The target is an EVE domain-containing protein from Bacillales: MNLFIINTNKQASQRYELEMIEEQKCAAYRSTKGEIGYIQKGDKVLLYSNGSGIIARGIADGEVKMKDDIGEIDAEYYMSLNEFYEYIKAIPYNKILSIIQKADPSFAKPFSVTALKFSFPVSKEIWNEVNRFV

The starting binder is a 120-residue nanobody: EVQLVESGGGLVQPGRSLTLSCAASGFTIANRLMGWYRQAPGKQRELVAAINNLSTQYIDSVRGRFTISRDNAKNSIYLQMNSLRPEDTALYYCARVFVNVLNNTDESYWGQGTQVTVSS

This is the structural model for those sequences.
Amino acid sequence: MNLFIINTNKQASQRYELEMIEEQKCAAYRSTKGEIGYIQKGDKVLLYSNGSGIIARGIADGEVKMKDDIGEIDAEYYMSLNEFYEYIKAIPYNKILSIIQKADPSFAKPFSVTALKFSFPVSKEIWNEVNRFV
Amino acid sequence: EVQLVESGGGLVQPGRSLTLSCAASGFTIANRLMGWYRQAPGKQRELVAAINNLSTQYIDSVRGRFTISRDNAKNSIYLQMNSLRPEDTALYYCARVFVNVLNNTDESYWGQGTQVTVSS
């Protein structure tokens, strides 16, 4: 069981982040859209908003879907998230970084990338900690 | 056309109770983050209580006295306000809150507000 942190791509369009929340999905666009294909059914997904932190979490249904975006056919790949919910208070950058580095001290990747993947046991440790923020 | 309509405000004596209601239309509230905010005269709008599908949160000054709840069948949220104090006097707003887009609430949906006045 893996955990993915998916960036909402808010700097490209605020509509992307709002759509992920309202449609309860994770998504990626254009040159990075294929990264959604690494997510399997039952994988844990966190949505990261630049400038805010982790804003939502859910459980991937494993079905990659496609739709057009701004005149480009299949420019968005997305996957629905079961048990989706929005955090009342976002888990800020420094807190989620600390959670990850406790589980994997060598972690040094930026959260602005499209997708971050964590394998067991790090994935379970992150998931348990983020569920304590309700 | 998202609409949020608050009701239930009024003038009450200290120590009494009120229940505020908020009916939403144009979207479903189920599994979405909703909140009650208030604005006292001369002060900035502040969060009072928030609810999502798993939990609630309250500011310290109302914890134990106020209860936020939701009724998904009526597409409504409520604020039960017990043991009211003069400092709870404010215009109370229902909101659909987007925590991370909305540092200044530009993308939130707000109601018109309902006045709560607590005085002898």
């Amino acid at each position: 069981m893996n955990l993915f942190i998916i960036n909402t791509n808010k700097q490209a369009s605020q509509r992307y982040e709002l759509e992920m929340i309202e449609e309860q999905k994770c998504a990626a666009y254009r040159s990075t859209k294929g990264e959604i294909g690494y997510i399997q059914k039952g994988d844990k997904v966190l949505l990261y908003s630049n400038g805010s932190g982790i804003i939502a979490r859910g459980i991937a249904d494993g079905e990659v879907k496609m739709k057009d975006d701004i005149g480009e056919i299949d420019a968005e790949y997305y996957m629905s998230l079961n048990e989706f919910y929005e955090y009342i208070k976002a888990i800020p950058y420094n807190k989620i970084l600390s959670i990850i580095q406790k589980a994997d001290p060598s972690f040094a990747k930026p959260f602005s990338v499209t997708a971050l993947k964590f394998s067991f046991p790090v994935s379970k440790e992150i998931w348990n900690e983020v569920n304590r923020f309700v | 056309e998202v609409q949020l309509v608050e009701s239930g405000g009024g003038l009450v004596q200290p120590g009494r109770s009120l229940t505020l209601s908020c009916a939403a239309s144009g979207f479903t509230i189920a599994n979405r983050l909703m909140g009650w905010y208030r604005q006292a005269p001369g002060k900035q709008r502040e969060l009072v209580a928030a609810i999502n599908n798993l939990s609630t949160q309250y500011i310290d000054s109302v914890r134990g006295r106020f209860t936020i709840s939701r009724d998904n069948a009526k597409n409504s949220i409520y604020l039960q306000m017990n043991s009211l104090r003069p400092e709870d006097t404010a215009l109370y707003y229902c909101a659909r809150v987007f925590v991370n887009v909305l540092n200044n609430t530009d993308e939130s949906y707000w109601g018109q507000g309902t006045q709560v006045t607590v005085s002898s």

The site combines a target helix bearing E17, L18 and E22 with a loop bearing Y85, E86 and I88, so acidic groups sit beside nonpolar surfaces. At the start, binder R32 pairs with target E22, binder R96 pairs with target E22 and E86, and binder L33 rests against the loop.

Numbering is sequential along each chain and follows no antibody scheme. Each mutant is made from, and compared with, the best design so far, called the reference. Every structure and binding outcome here is computed, not measured.

## L33F, A50P, V97L

Would L33F, A50P and V97L together hurt how this binder sticks to the target?

Prediction: Yes, they are expected to hurt. L33 in CDR1 lies against target E86 and I88, while binder A50 and V97 only graze that loop. The mutant cannot be placed reliably, and no single mutation can be blamed.

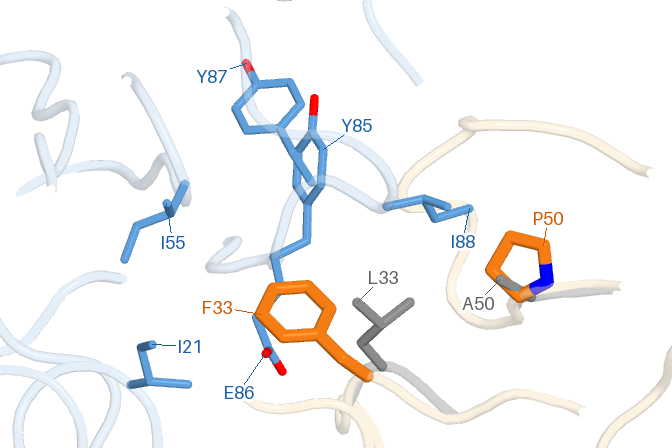
L33F and A50P on the reference pose near target E86 and I88, with old side chains gray, new ones orange and target residues blue. Throughout, dashed lines are the polar contacts of just the one model drawn; the text goes by what most predictions agree on, which may be fewer bonds.

## L33E

Good or bad for binding: L33E?

Prediction: Bad. Leucine contacts target E86 and I88, whereas the mutant has no dependable pose. Glutamate probably brings unwelcome charge toward target E86 while removing nonpolar surface.

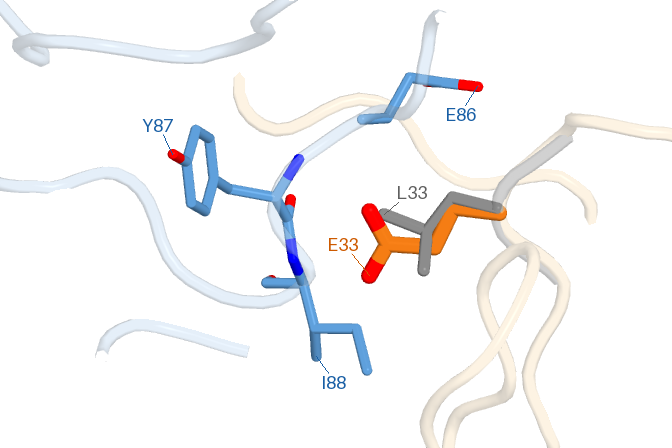
L33E on the reference pose, beside target E86, Y87 and I88.

## R32D

Is the R32D mutant a stronger binder than the reference, or a weaker one?

Prediction: A weaker one. R32 in CDR1 forms a salt bridge with target E22 and hydrogen-bonds to its backbone. With aspartate the placement is uncertain, plausibly because a short acid would repel that glutamate.

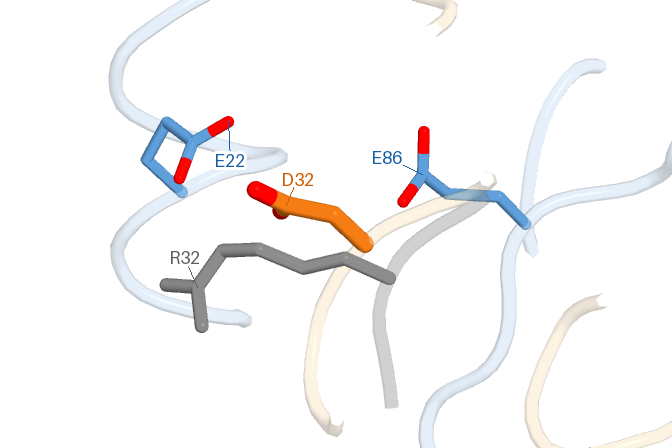
R32D on the reference pose, with target E22 and E86.

## A50F

What is the expected binding outcome of A50F?

Prediction: Probably diminished binding. A50 in CDR2 just brushes target I88, and the mutant finds no convincing fit. There may be too little room for a ring.

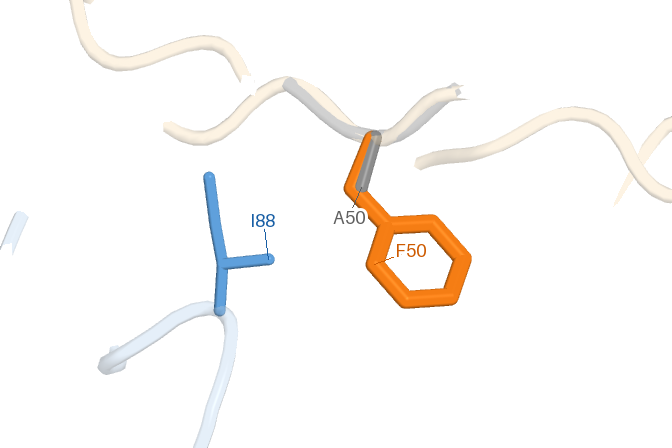
A50F on the reference pose, next to target I88.

## V97N

What's the likely effect of V97N?

Prediction: Likely a gain in binding, so V97N is carried forward. This CDR3 valine skims target E86, and asparagine makes no consistent target contact. The contacts do not explain the gain.

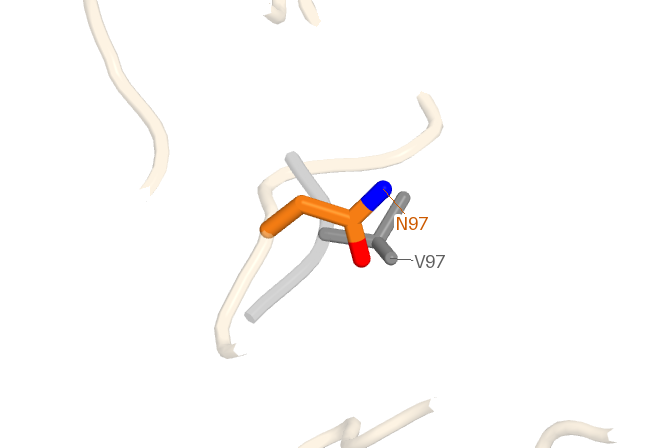
V97N, with no target residue near enough to draw.

## S55A

How does S55A change affinity for the target?

Prediction: Probably raises it, and S55A joins the reference. Both side chains at this CDR2 position touch target V134, but a methyl group may suit that nonpolar neighbor better than a hydroxyl. Binder R32 also gains a hydrogen bond to the target I21 backbone and a salt bridge with target E86.

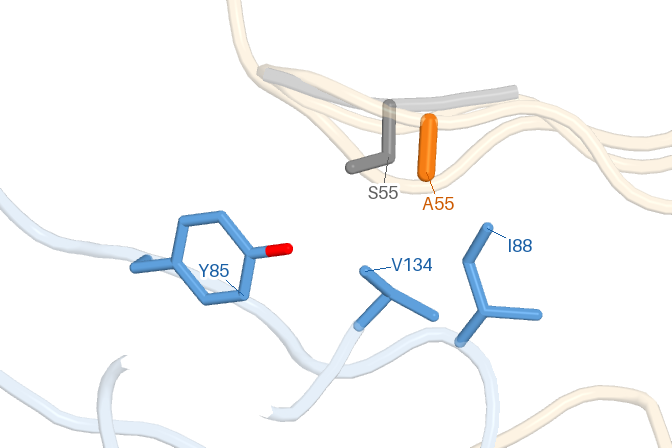
S55A among target Y85, I88 and V134.

## R32D, L54F, F98K

Would combining R32D, L54F and F98K hurt binding?

Prediction: Yes, it should hurt badly. In the reference, R32 bonds to target I21, E22 and E86, binder L54 meets target Y85, and binder F98 covers target L18, I21 and E22. No reliable complex emerges for the mutant. R32D is already unfavorable alone, but the others' share is unknown.

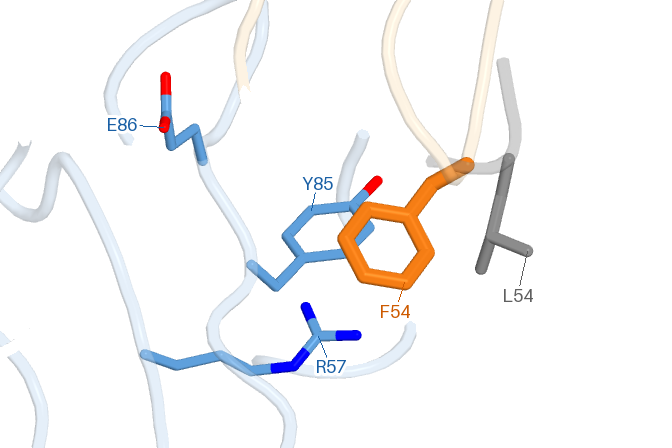
L54F on the reference pose, near target R57, Y85 and E86.

## L33I

Is L33I good or bad for binding?

Prediction: Bad, by a wide margin. Leucine fits against target E86 and I88, yet its isomer leaves the binder without a settled placement. Isoleucine branches closer to the backbone, which suggests that shape matters here as well as hydrophobicity.

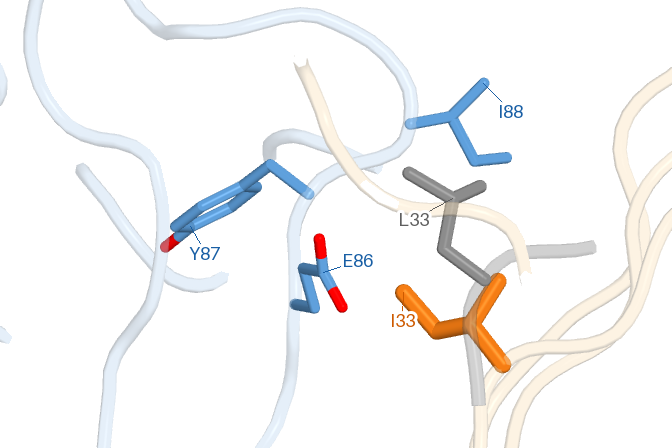
L33I beside target E86, Y87 and I88.

## N52V, N100R, E107H

Which better describes the mutant with N52V, N100R and E107H: stronger than the reference, or weaker?

Prediction: Much weaker. The binder adopts a different pose. Its residue 52 trades hydrogen bonds to target Y85 and E86 for contact with target R15. Binder residue 100 leaves target K89 and A90 for target M66 and a salt bridge with D74, and binder residue 107 loses its hydrogen bond to target Q14. A new salt bridge need not mean a better interface.

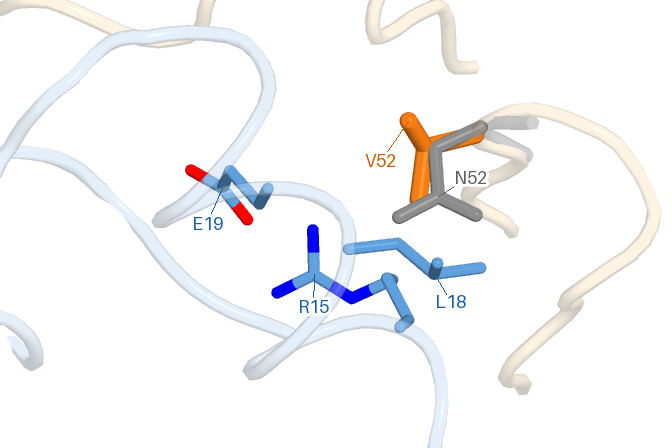
N52V near target R15, L18 and E19, with the old binder laid onto the new pose.

## A55F

What binding outcome should we expect from A55F?

Prediction: Probably greatly diminished binding. Alanine sits against target V134, while phenylalanine yields no trustworthy pose. Taken with S55A, this suggests a position suited to something both small and nonpolar.

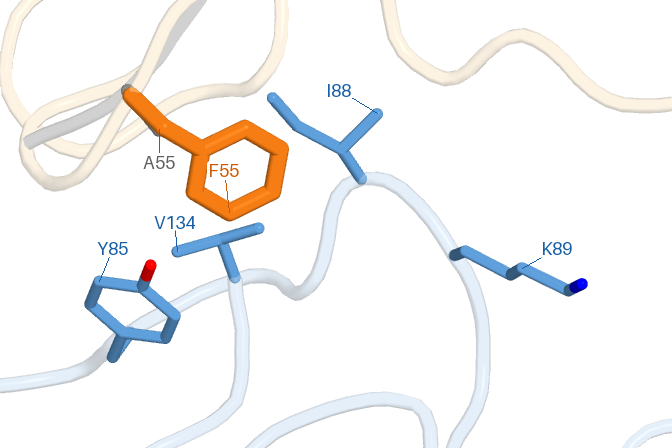
A55F on the reference pose, among target Y85, I88, K89 and V134.

## N52A

What is N52A likely to do?

Prediction: Likely a large loss in binding. N52 in CDR2 hydrogen-bonds to target Y85 and the target E86 backbone. Alanine's side chain can make neither bond, which may be why the mutant cannot be placed with confidence.

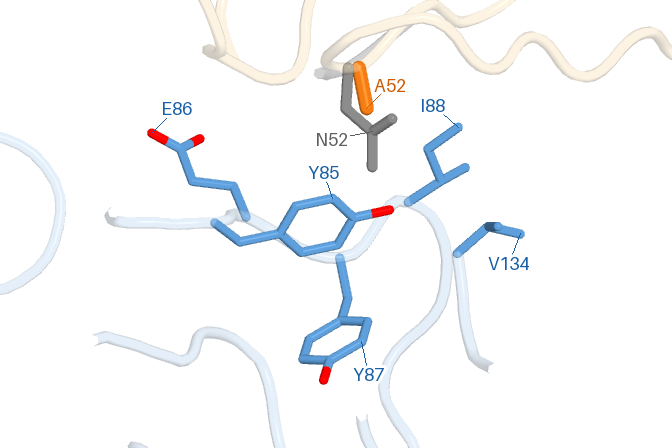
N52A on the reference pose, facing target Y85, E86 and I88.

## R32K, L33I, Q57L

How do R32K, L33I and Q57L together change affinity?

Prediction: They probably lower it. Lysine only grazes target E22 and E86, losing arginine's hydrogen bonds and salt bridge. Binder I33 and L57 still reach target I88, but binder N53 and E107 lose packing against target Y85 and Q14, respectively. The lysine is a suspect, though L33I is also unfavorable alone.

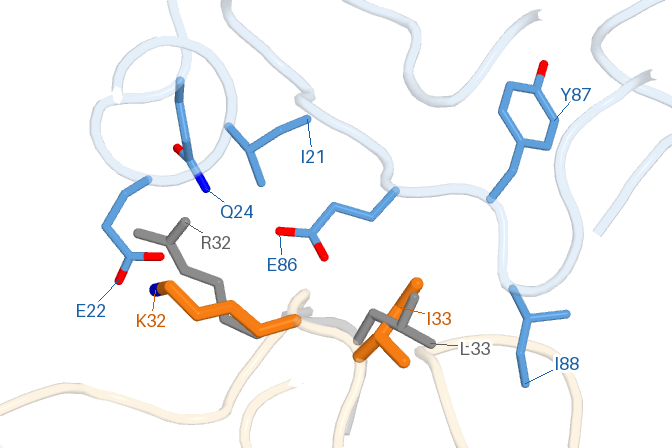
L33I and R32K with target I21, E22, E86 and I88.

## F27Y, F98H, V99K

Would F27Y, F98H and V99K hurt the binder's grip on the target?

Prediction: No, they should help, actually, and all three are kept. Y27 in CDR1 and H98 in CDR3 each add a hydrogen bond to target E22, which the phenylalanine rings cannot offer. Binder K99 only brushes target I88. The pose also shifts, and binder R32 loses its salt bridge with target E86, so the credit belongs to the set.

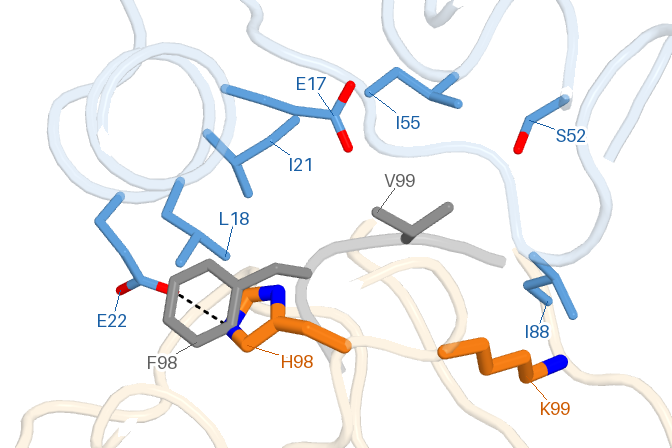
F98H and V99K with target L18, E22 and I88.

## L33I with Y27, H98 and K99

Good or bad for binding: L33I in this new reference?

Prediction: Very bad. Isoleucine makes a backbone hydrogen bond to target E86 but gives up leucine's contact with target I88, and binder Q57 parts from target V134. The lost packing seems to outweigh the added bond.

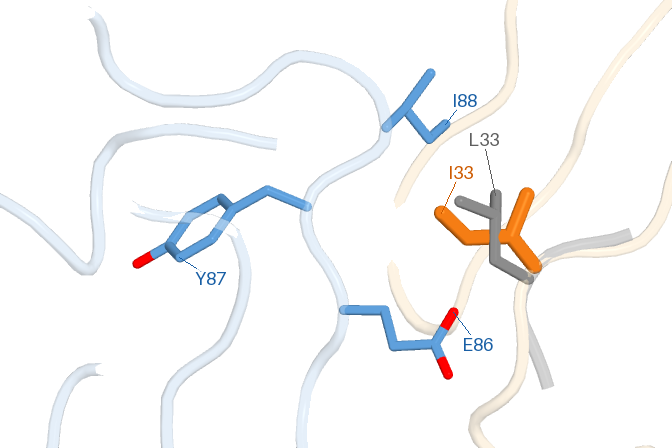
L33I near target E86, Y87 and I88.

## N53D, L54E, N100T

Do N53D, L54E and N100T make a stronger binder or a weaker one?

Prediction: A stronger one, which becomes the reference. In CDR3, N100 hydrogen-bonds to target S52, whereas threonine bonds to target E17 and, through its backbone, to target K10. Binder D53 and E54 both lie against target Y85, with residue 53 giving up a bond to the target F84 backbone. Threonine's bonds may explain the gain, but no mutant isolates them.

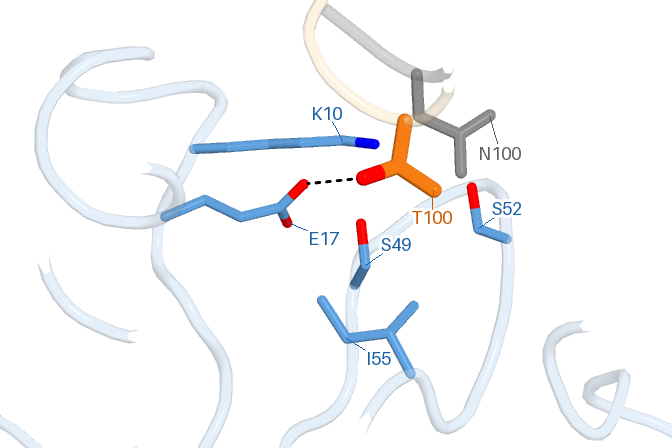
N100T among target K10, E17 and S52.

## R32K, K99V, T105G

What is the expected outcome of R32K, K99V and T105G?

Prediction: Probably sharply diminished binding. K32 keeps the salt bridge with target E22 but loses arginine's bonds to the target backbone, hinting that charge alone is insufficient. Binder K99, which now hydrogen-bonds to the target I88 backbone, loses that link as valine. Binder residue 105 has no lasting target contact either way.

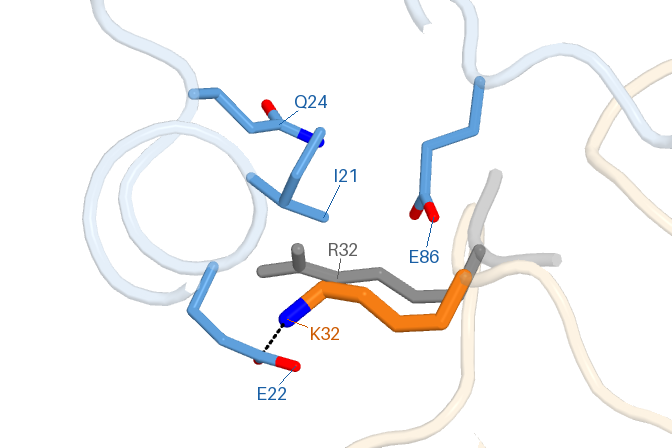
R32K with target I21, E22, Q24 and E86.

## R32H, L33E, K99V

What's the likely effect of R32H, L33E and K99V?

Prediction: Likely a large loss in binding. The replaced residues hold both sides of the site, around target E22 and I88, and without them the pose is unresolved. Only L33E has been shown to be unfavorable by itself.

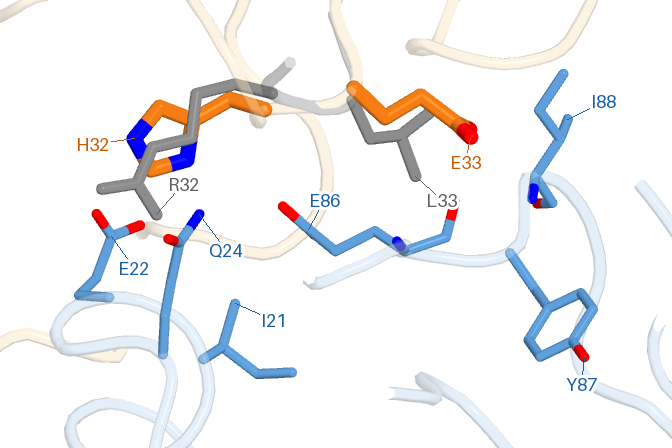
R32H and L33E on the reference pose, near target E22, E86 and I88.

## L33I with D53, E54 and T100

How does L33I change affinity in the present reference?

Prediction: Probably lowers it. Isoleucine again gains a backbone bond to target E86 and loses target I88. Binder R32 also loses its bond to target I21 and its packing against target E22, and binder N52 its packing against target Y85, suggesting that the disturbance spreads.

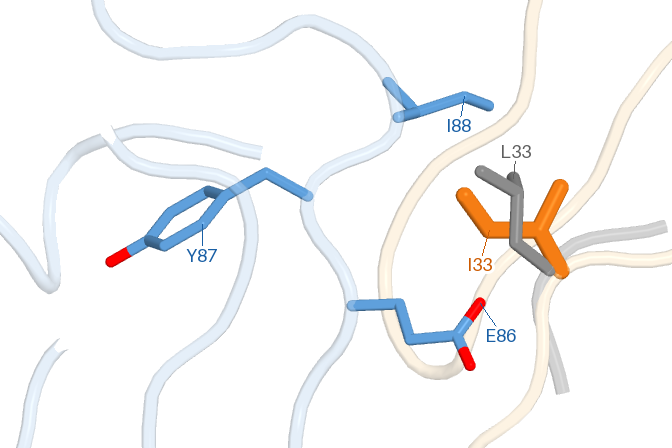
L33I alongside target E86, Y87 and I88.

## What this target wants

The best design carries F27Y, N53D, L54E, S55A, V97N, F98H, V99K and N100T. It has a confidently modelled interface and is predicted to bind far better than the start.

Its sequence is: EVQLVESGGGLVQPGRSLTLSCAASGYTIANRLMGWYRQAPGKQRELVAAINDEATQYIDSVRGRFTISRDNAKNSIYLQMNSLRPEDTALYYCARNHKTVLNNTDESYWGQGTQVTVSS

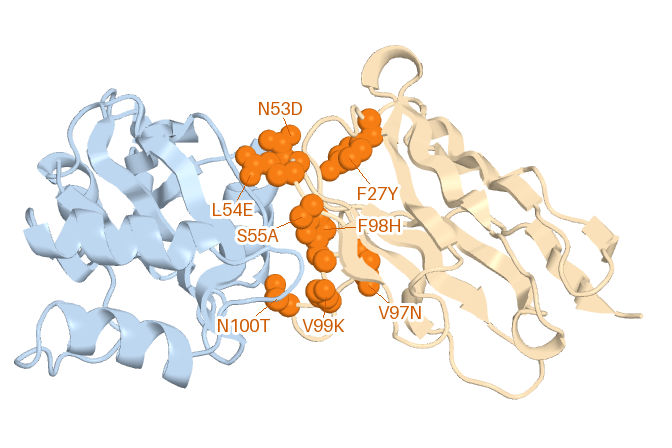
The final complex, with the target pale blue, the binder pale orange and side chains that differ from the start as orange spheres.

The predictions favor surrounding target E22 with positive charge and hydrogen-bond donors. Binder R32 appears central, since it also grips the target backbone. Binder Y27 and H98 add polar rings, though they succeed only as part of a group, and binder R96, never varied, bridges target E22 and E86.

Along the target's Y85 to I88 loop, the predictions favor a precise fit, with leucine at binder position 33 and a hydrogen-bonding asparagine at 52. Small side chains suit binder positions 50 and 55, the latter preferably nonpolar against target V134. Binder N97 is favored for reasons the contacts leave open, while D53, E54, K99 and T100 have support only in combination.

The changes to avoid, on these predictions, are acids at binder positions 32 and 33, bulky rings at 50 and 55, and removal of the amide at 52. Even conservative swaps deserve caution: both mutants containing R32K fall behind, and L33I is predicted to weaken binding in every background tried.